Side-chain edits in a minibinder against a putative Plasmodium BSD-domain protein

An exposed helical tyrosine, offering both an aromatic face and a hydroxyl group, marked the site on the target, a putative BSD-domain protein from Plasmodium. The binder was a helical design of 77 residues. All structures and binding effects were computed rather than measured, and may be mistaken.

Target sequence: MGNKQGKRKKYELCEIQYEKEFELKPPWQELIIWALEDLNASLNIAIIKNIIEEIKDITASAESFFNITEGHCIGGFMFDNKYVTWASFLLTEIKSLKKVRYYIVPKLISEDEFWLKYFSTIKMIIVKHAFESKKQ

Starting binder: MTEEERQKEIRDLKQALKILRAMAEDAAEGIAWMRKGKKEEPEYAAKYQAQEESYQSAYRGAKKLIKQAEKRLKELQ

Co-folded model of the target and the binder:
């Protein structure tokens, strides 16, 4: 769980504050930890809920997908087992993701390009919220 | 094998089955979408056909692994 960047403690790289009544379904906790692995950030549950809603908005339409994902690219991205597992959970949780993917793949972009854009944008959204939470 | 090891394998198999079943369902739905695309947009038929075959392969692979996991789960219970 912890990272190598000399951050203050292994469990403090990405602290997620859980309410007793609220539990993150897969893959949300893993996505947040993954996105913030190189940052010293702590997110409260209200911010995490906003992150989840913004991620769902990526695929509100095919147009929103292309506009929101524009310019985001994880260097060296490979659609490997980690991302496949996360994608499977997200496709179950987000109906609009299923629809947009079936509509644009393979006609407009390839399967690999779709997931590259999607996960790159997820990372950017999470990092943005972590950065903005520090201003508050 | 210890009881702790047996229970861990059971938990792991149940989680794997949840993922595999989701993958099979997605592949089946994908097949239907690609077949629809071939009919509605024949100018892209080769792309739709290639993607359909990918979903068919994923579906068959997921179904095979589901059967293996179910068999192993039955052996452990």
């Amino acid at each position: 769980m912890g990272n190598k960047q000399g951050k203050r403690k292994k469990y403090e790289l990405c602290e997620i504050q859980y309410e007793k009544e609220f539990e993150l379904k897969p893959p949300w906790q893993e996505l947040i930890i993954w996105a913030l692995e190189d940052l010293n950030a702590s997110l409260n549950i209200a911010i995490i809920k906003n992150i989840i809603e913004e991620i769902k908005d990526i695929t509100a339409s095919a147009e929103s997908f292309f506009n929101i994902t524009e310019g985001h690219c994880i260097g060296g991205f490979m659609f490997d087992n980690k991302y496949v597992t996360w994608a499977s959970f997200l496709l179950t949780e987000i109906k609009s993701l299923k629809k947009v993917r079936y509509y644009i793949v393979p006609k407009l972009i390839s399967e690999d390009e779709f997931w590259l854009k999607y996960f790159s944008t997820i990372k950017m959204i999470i990092v943005k919220h972590a950065f903005e939470s520090k201003k508050q | 094998m210890t009881e702790e090891e047996r229970q861990k394998e059971i938990r792991d198999l149940k989680q794997a089955l949840k993922i595999l079943r989701a993958m099979a369902e997605d592949a089946a739905e994908g097949i239907a979408w690609m077949r629809k695309g071939k009919k509605e947009e024949p100018e892209y038929a080769a792309k739709y056909q290639a993607q359909e075959e990918s979903y068919q392969s994923a579906y068959r692979g997921a179904k095979k692994l589901i059967k293996q996991a179910e068999k192993r789960l039955k052996e452990l219970q």

Initially, the binder's first helix met target Tyr102 through Asp26, Glu29, Gly30 and Trp33. Its connecting loop lay against target Lys107, and its second helix reached target Arg101, Tyr102, Pro106 and Glu111. Each variant was compared with the parent sequence, the best design at that point.

(1) The p.Ala22Ile variant was predicted to gain affinity for the target. In the binder's first helix, Ala22 had only grazed target Thr92, whereas isoleucine rested against target Ser88. The larger aliphatic group probably filled spare room, although binder Ile19 lost contact with target Phe89. This variant became the parent sequence.

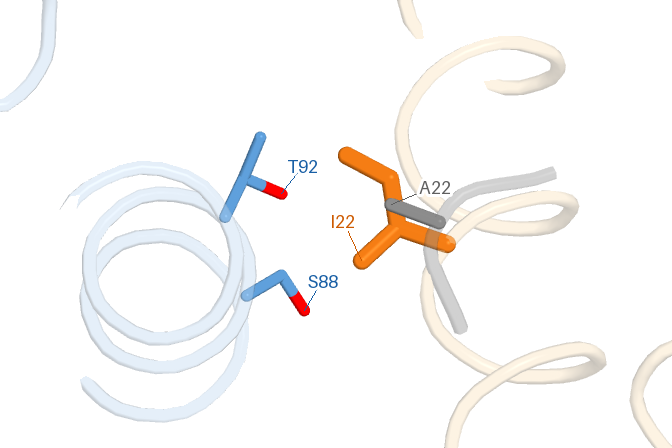
The p.Ala22Ile edit, with the old side chain in gray, the new one in orange, and target Ser88 and Thr92 in blue. Only one of the repeated predictions is pictured each time, with dashes for its possible hydrogen bonds; a bond that most other predictions lack is treated as absent in the text.

(2) Introduced together, p.Glu41Asp and p.Lys47Ala left predicted binding about the same. The shorter loop acid kept its salt bridge to target Lys107 but no longer packed against it, while alanine in the second helix still touched target Pro106. Binder Ile19 and Ile22 gained contact with target Phe89. Either the long side chains contributed little or the effects cancelled. Neither edit was retained.

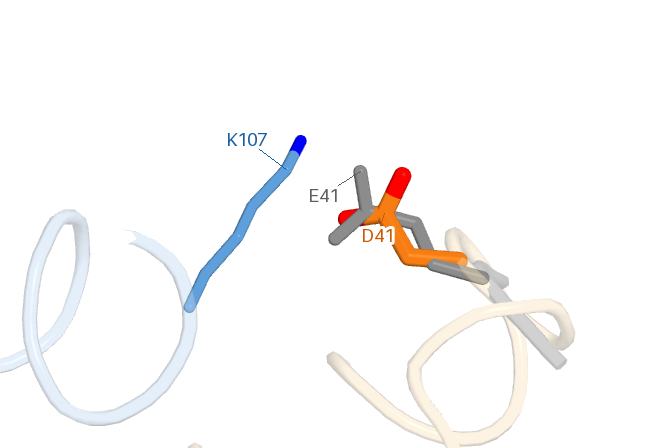
The p.Glu41Asp edit beside target Lys107.

(3) With p.Tyr48Glu, expected affinity decreased sharply. Tyr48, in the binder's second helix, had lain against target Pro106, and the variant could not be placed reliably on the target. Aromatic rings pair well with proline, so a charged carboxylate was presumably a poor substitute. The parent sequence stood.

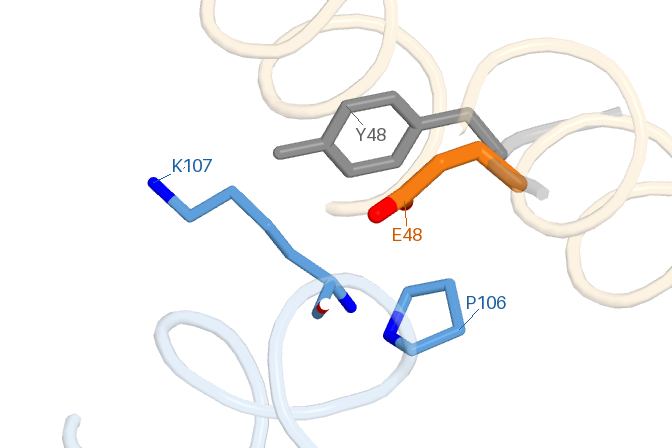
The p.Tyr48Glu variant laid onto the earlier design's pose, with target Pro106 and Lys107.

(4) The binder was modified through p.Trp33Leu, and its computed affinity fell. Both side chains at this first-helix position touched target Tyr102, but leucine probably covered the ring less fully than the broad indole had. The edit was discarded.

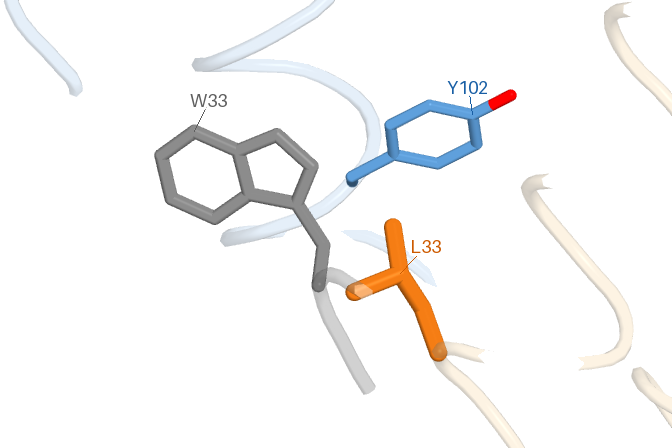
The p.Trp33Leu edit beside target Tyr102.

(5) The p.Ile22Lys variant was predicted to lose much of its affinity. Isoleucine had sat against target Ser88, whereas lysine yielded no dependable bound arrangement. The cost of partly burying a charge was a plausible cause. Isoleucine remained in the parent sequence.

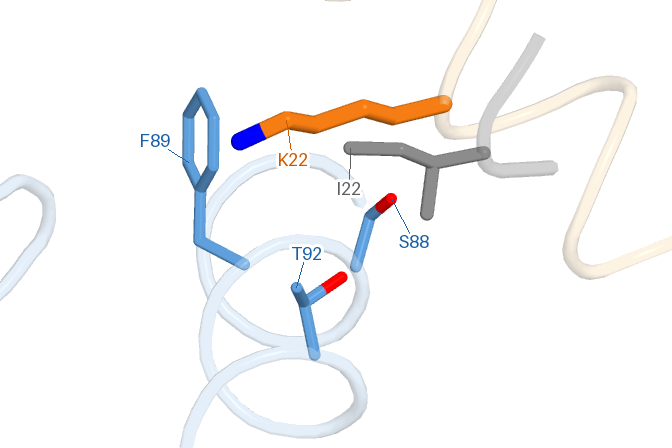
The p.Ile22Lys edit with target Ser88, Phe89 and Thr92.

(6) Swapped into the parent sequence, p.Ile19Thr and p.Lys47Met impaired modelled binding. Binder Ile19 had leaned on target Thr85, but threonine only brushed that residue and target Ser88. Methionine preserved the contact with target Pro106 and added one with target Lys107. Looser first-helix packing may have contributed, although the two effects could not be separated. Both edits were dropped.

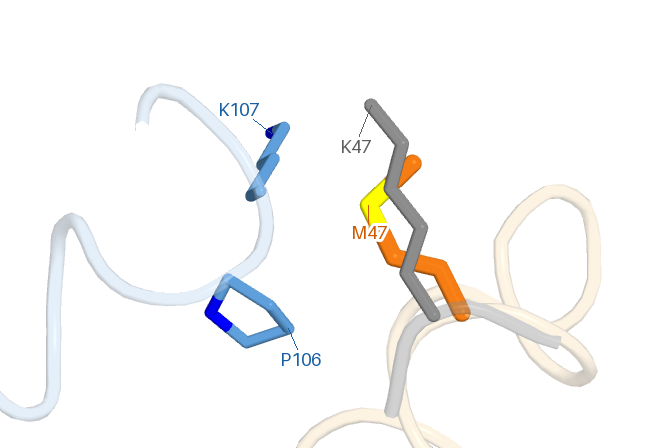
The p.Lys47Met edit with target Pro106 and Lys107.

(7) With p.Gly30Leu and p.Tyr48Leu, predicted affinity decreased greatly. Binder Gly30 had lightly touched target Tyr102 and binder Tyr48 had covered target Pro106, but no convincing complex emerged for the variant. Leucine could have crowded the first site, fitted the proline poorly at the second, or both. The parent sequence was unchanged.

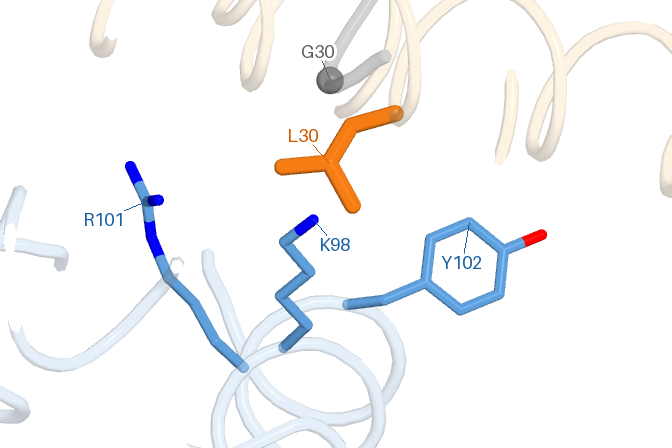
The p.Gly30Leu edit with target Lys98, Arg101 and Tyr102.

(8) The binder received p.Met34Val, and its expected affinity fell. Methionine had extended from the first helix to target Pro106, which valine scarcely reached. The position appeared to need a longer, flexible side chain, and methionine was kept.

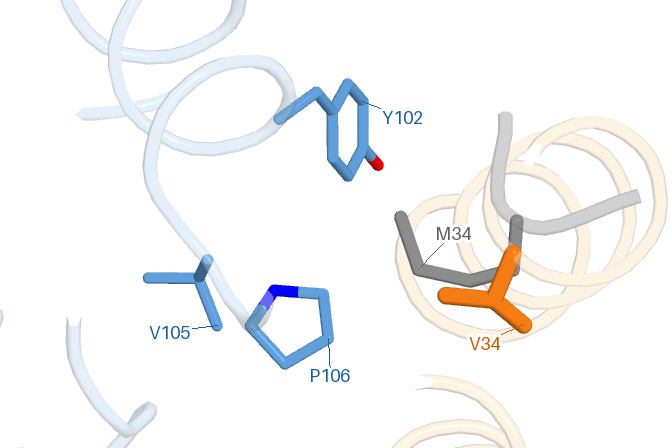
The p.Met34Val edit with target Tyr102, Val105 and Pro106.

(9) The p.Gln15Tyr variant gained predicted affinity. Glutamine, in the first helix, had made no lasting contact, whereas tyrosine settled against target Phe89, probably extending the interface through aromatic packing. Binder Lys47 also acquired a hydrogen bond to the backbone of target Lys107. The edit joined p.Ala22Ile in the parent sequence.

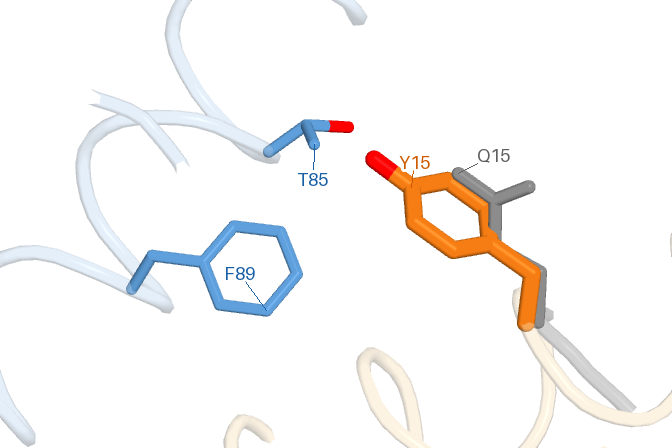
The p.Gln15Tyr edit with target Thr85 and Phe89.

(10) Placed in this parent sequence, p.Asp26Glu weakened computed binding. Aspartate had formed a salt bridge with target Arg101 and a side-chain hydrogen bond with target Tyr102. Glutamate lost both, kept the backbone hydrogen bond to that tyrosine, touched target Leu91 and paired with target Lys98. Binder Lys18 also lost contact with target Phe89. One extra methylene apparently redirected the charge, and the edit was rejected.

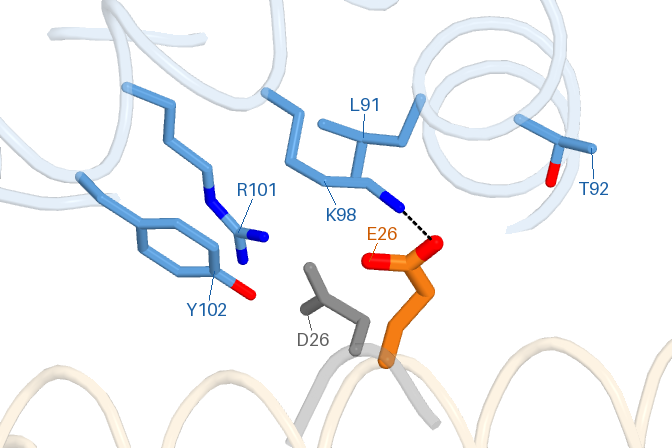
The p.Asp26Glu edit with target Leu91, Thr92, Lys98, Arg101 and Tyr102.

(11) With p.Ile22Tyr, modelled affinity decreased steeply. Isoleucine by now nestled among target Ser88, Phe89 and Thr92. Tyrosine retained only the latter two, and binder Lys47 lost its hydrogen bond to the target backbone. Taken with the alanine and lysine results, this suggested a space suited to a medium-sized aliphatic group. Isoleucine stayed.

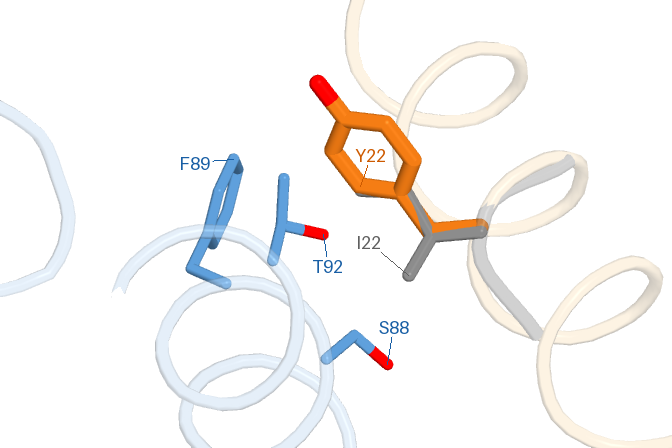
The p.Ile22Tyr edit with target Ser88, Phe89 and Thr92.

(12) The binder was altered by p.Asp26Val, and its predicted affinity fell. Valine touched target Leu91 but gave up the salt bridge to target Arg101 and both hydrogen bonds to target Tyr102. Binder Lys18 and Met23 also lost their packing. Since glutamate had fared worse too, both the charge and the length of aspartate seemed to matter, and it was retained.

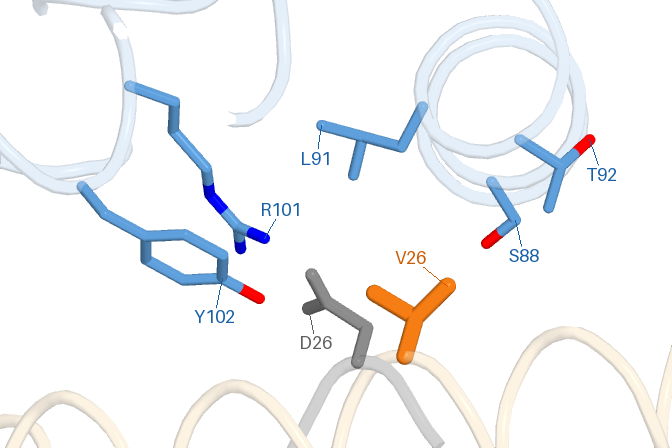
The p.Asp26Val edit with target Ser88, Leu91, Thr92, Arg101 and Tyr102.

(13) The variant combining p.Trp33Leu and p.Tyr44Phe was expected to lose affinity. Leucine still met target Tyr102, and phenylalanine in the loop still met target Lys107, although binder Glu41 stopped packing against that lysine. Variant 4 suggested that losing tryptophan contributed, but the role of the missing hydroxyl was unresolved. Neither edit was carried forward.

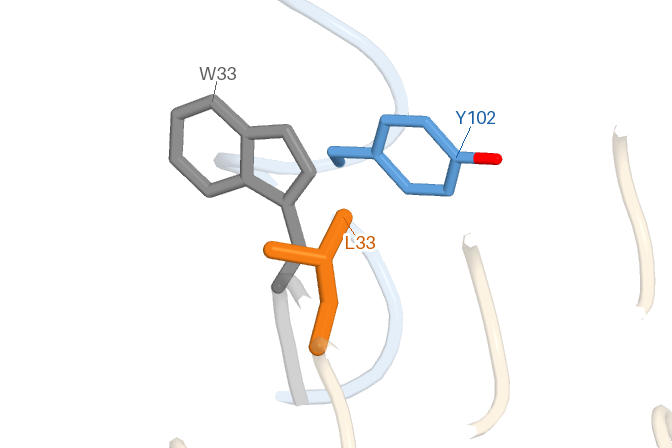
The p.Trp33Leu edit of this pair, beside target Tyr102.

(14) Applied alone to the same parent sequence, p.Trp33Leu again impaired predicted binding. Contact with target Tyr102 persisted, so no lost partner explained the result. The agreement with variant 4 supported a preference for a broad aromatic surface, and tryptophan was kept.

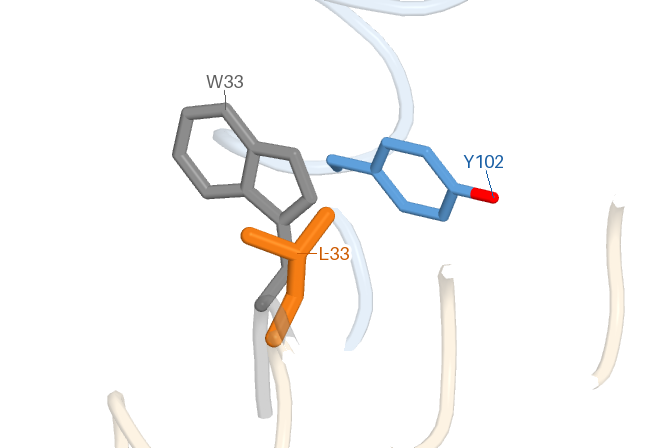
The single p.Trp33Leu edit beside target Tyr102.

(15) With p.Lys18Ala and p.Ile19Ala, computed affinity increased. Like their predecessors, both first-helix alanines touched target Phe89, and binder Ala19 also met target Thr85. Binder Tyr15 gained packing against target Pro26 and Thr85 and a hydrogen bond to target Glu30. The smaller, helix-favoring residues may have let the tyrosine seat more closely, though neither edit could be credited alone. Both entered the parent sequence.

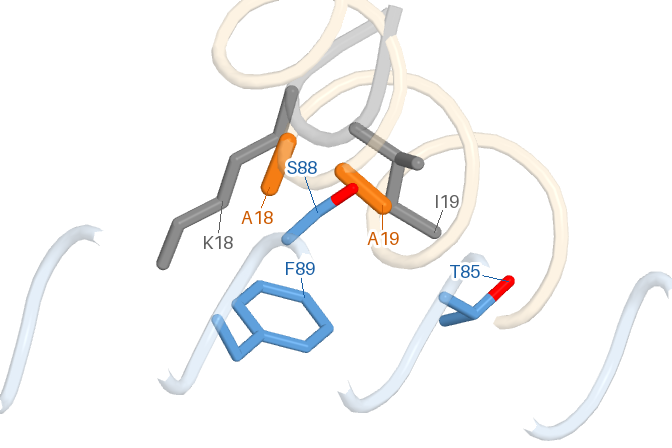
The p.Lys18Ala and p.Ile19Ala edits with target Thr85, Ser88 and Phe89.

(16) The binder was modified through p.Glu29Asp, and its expected affinity fell. Aspartate preserved the salt bridge with target Lys98 and the contact with target Tyr102, and additionally packed against the lysine. These contacts did not account for the decline. Glutamate was retained.

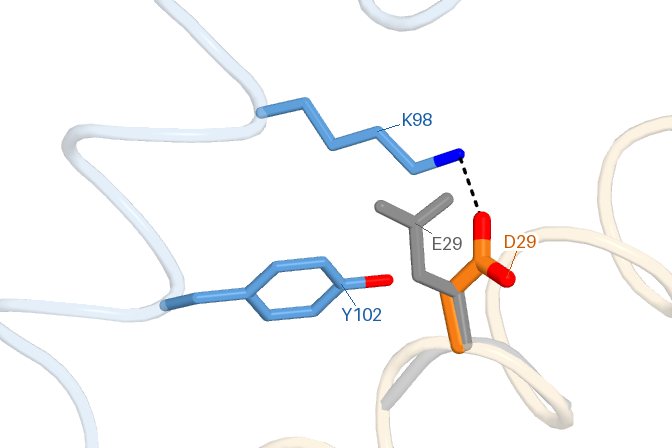
The p.Glu29Asp edit with target Lys98 and Tyr102.

(17) The p.Tyr15Arg variant was predicted to suffer a large loss of affinity. Arginine still touched target Phe89 and replaced the hydrogen bond to target Glu30 with a salt bridge, but lost contact with target Pro26 and Thr85. The ion pair apparently could not compensate for the fit of the ring, and the edit was discarded.

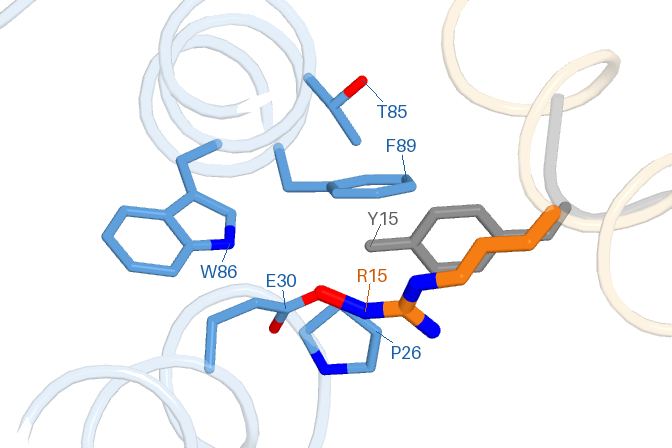
The p.Tyr15Arg edit with target Pro26, Glu30, Thr85, Trp86 and Phe89.

The best design was variant 15, carrying p.Gln15Tyr, p.Lys18Ala, p.Ile19Ala and p.Ala22Ile. Its interface was modelled with confidence, and its predicted binding was far better than that of the starting binder.

Final binder: MTEEERQKEIRDLKYALAALRIMAEDAAEGIAWMRKGKKEEPEYAAKYQAQEESYQSAYRGAKKLIKQAEKRLKELQ

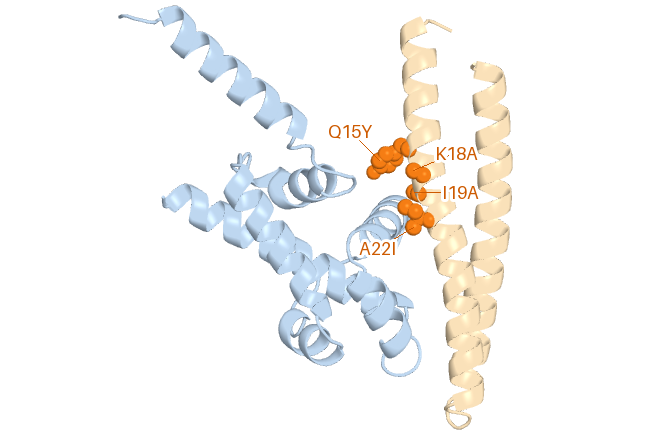
The final complex, with the target in pale blue, the binder in pale orange, and side chains that differ from the start as orange spheres.

Around target Phe89, the predictions favored a binder with tyrosine at position 15, alanines at 18 and 19 (tested only as a pair), and a medium-sized aliphatic residue at 22. Around target Lys98, Arg101 and Tyr102, they favored a short acid at binder position 26, a longer acid at 29 and a broad aromatic ring at 33. Target Pro106 was best served by the reach of binder Met34 and the ring of binder Tyr48. Binder Gly30, Glu41, Tyr44 and Lys47 also lined the interface but were never edited alone, while Met23, Gln51 and Tyr55 made contacts that went untested.

The predictions most strongly disfavored arginine at binder position 15, lysine or tyrosine at 22, glutamate at 48, and paired leucines at 30 and 48. They also argued against exchanging one acid for the other at 26 or 29, where length appeared to matter even when charge was conserved.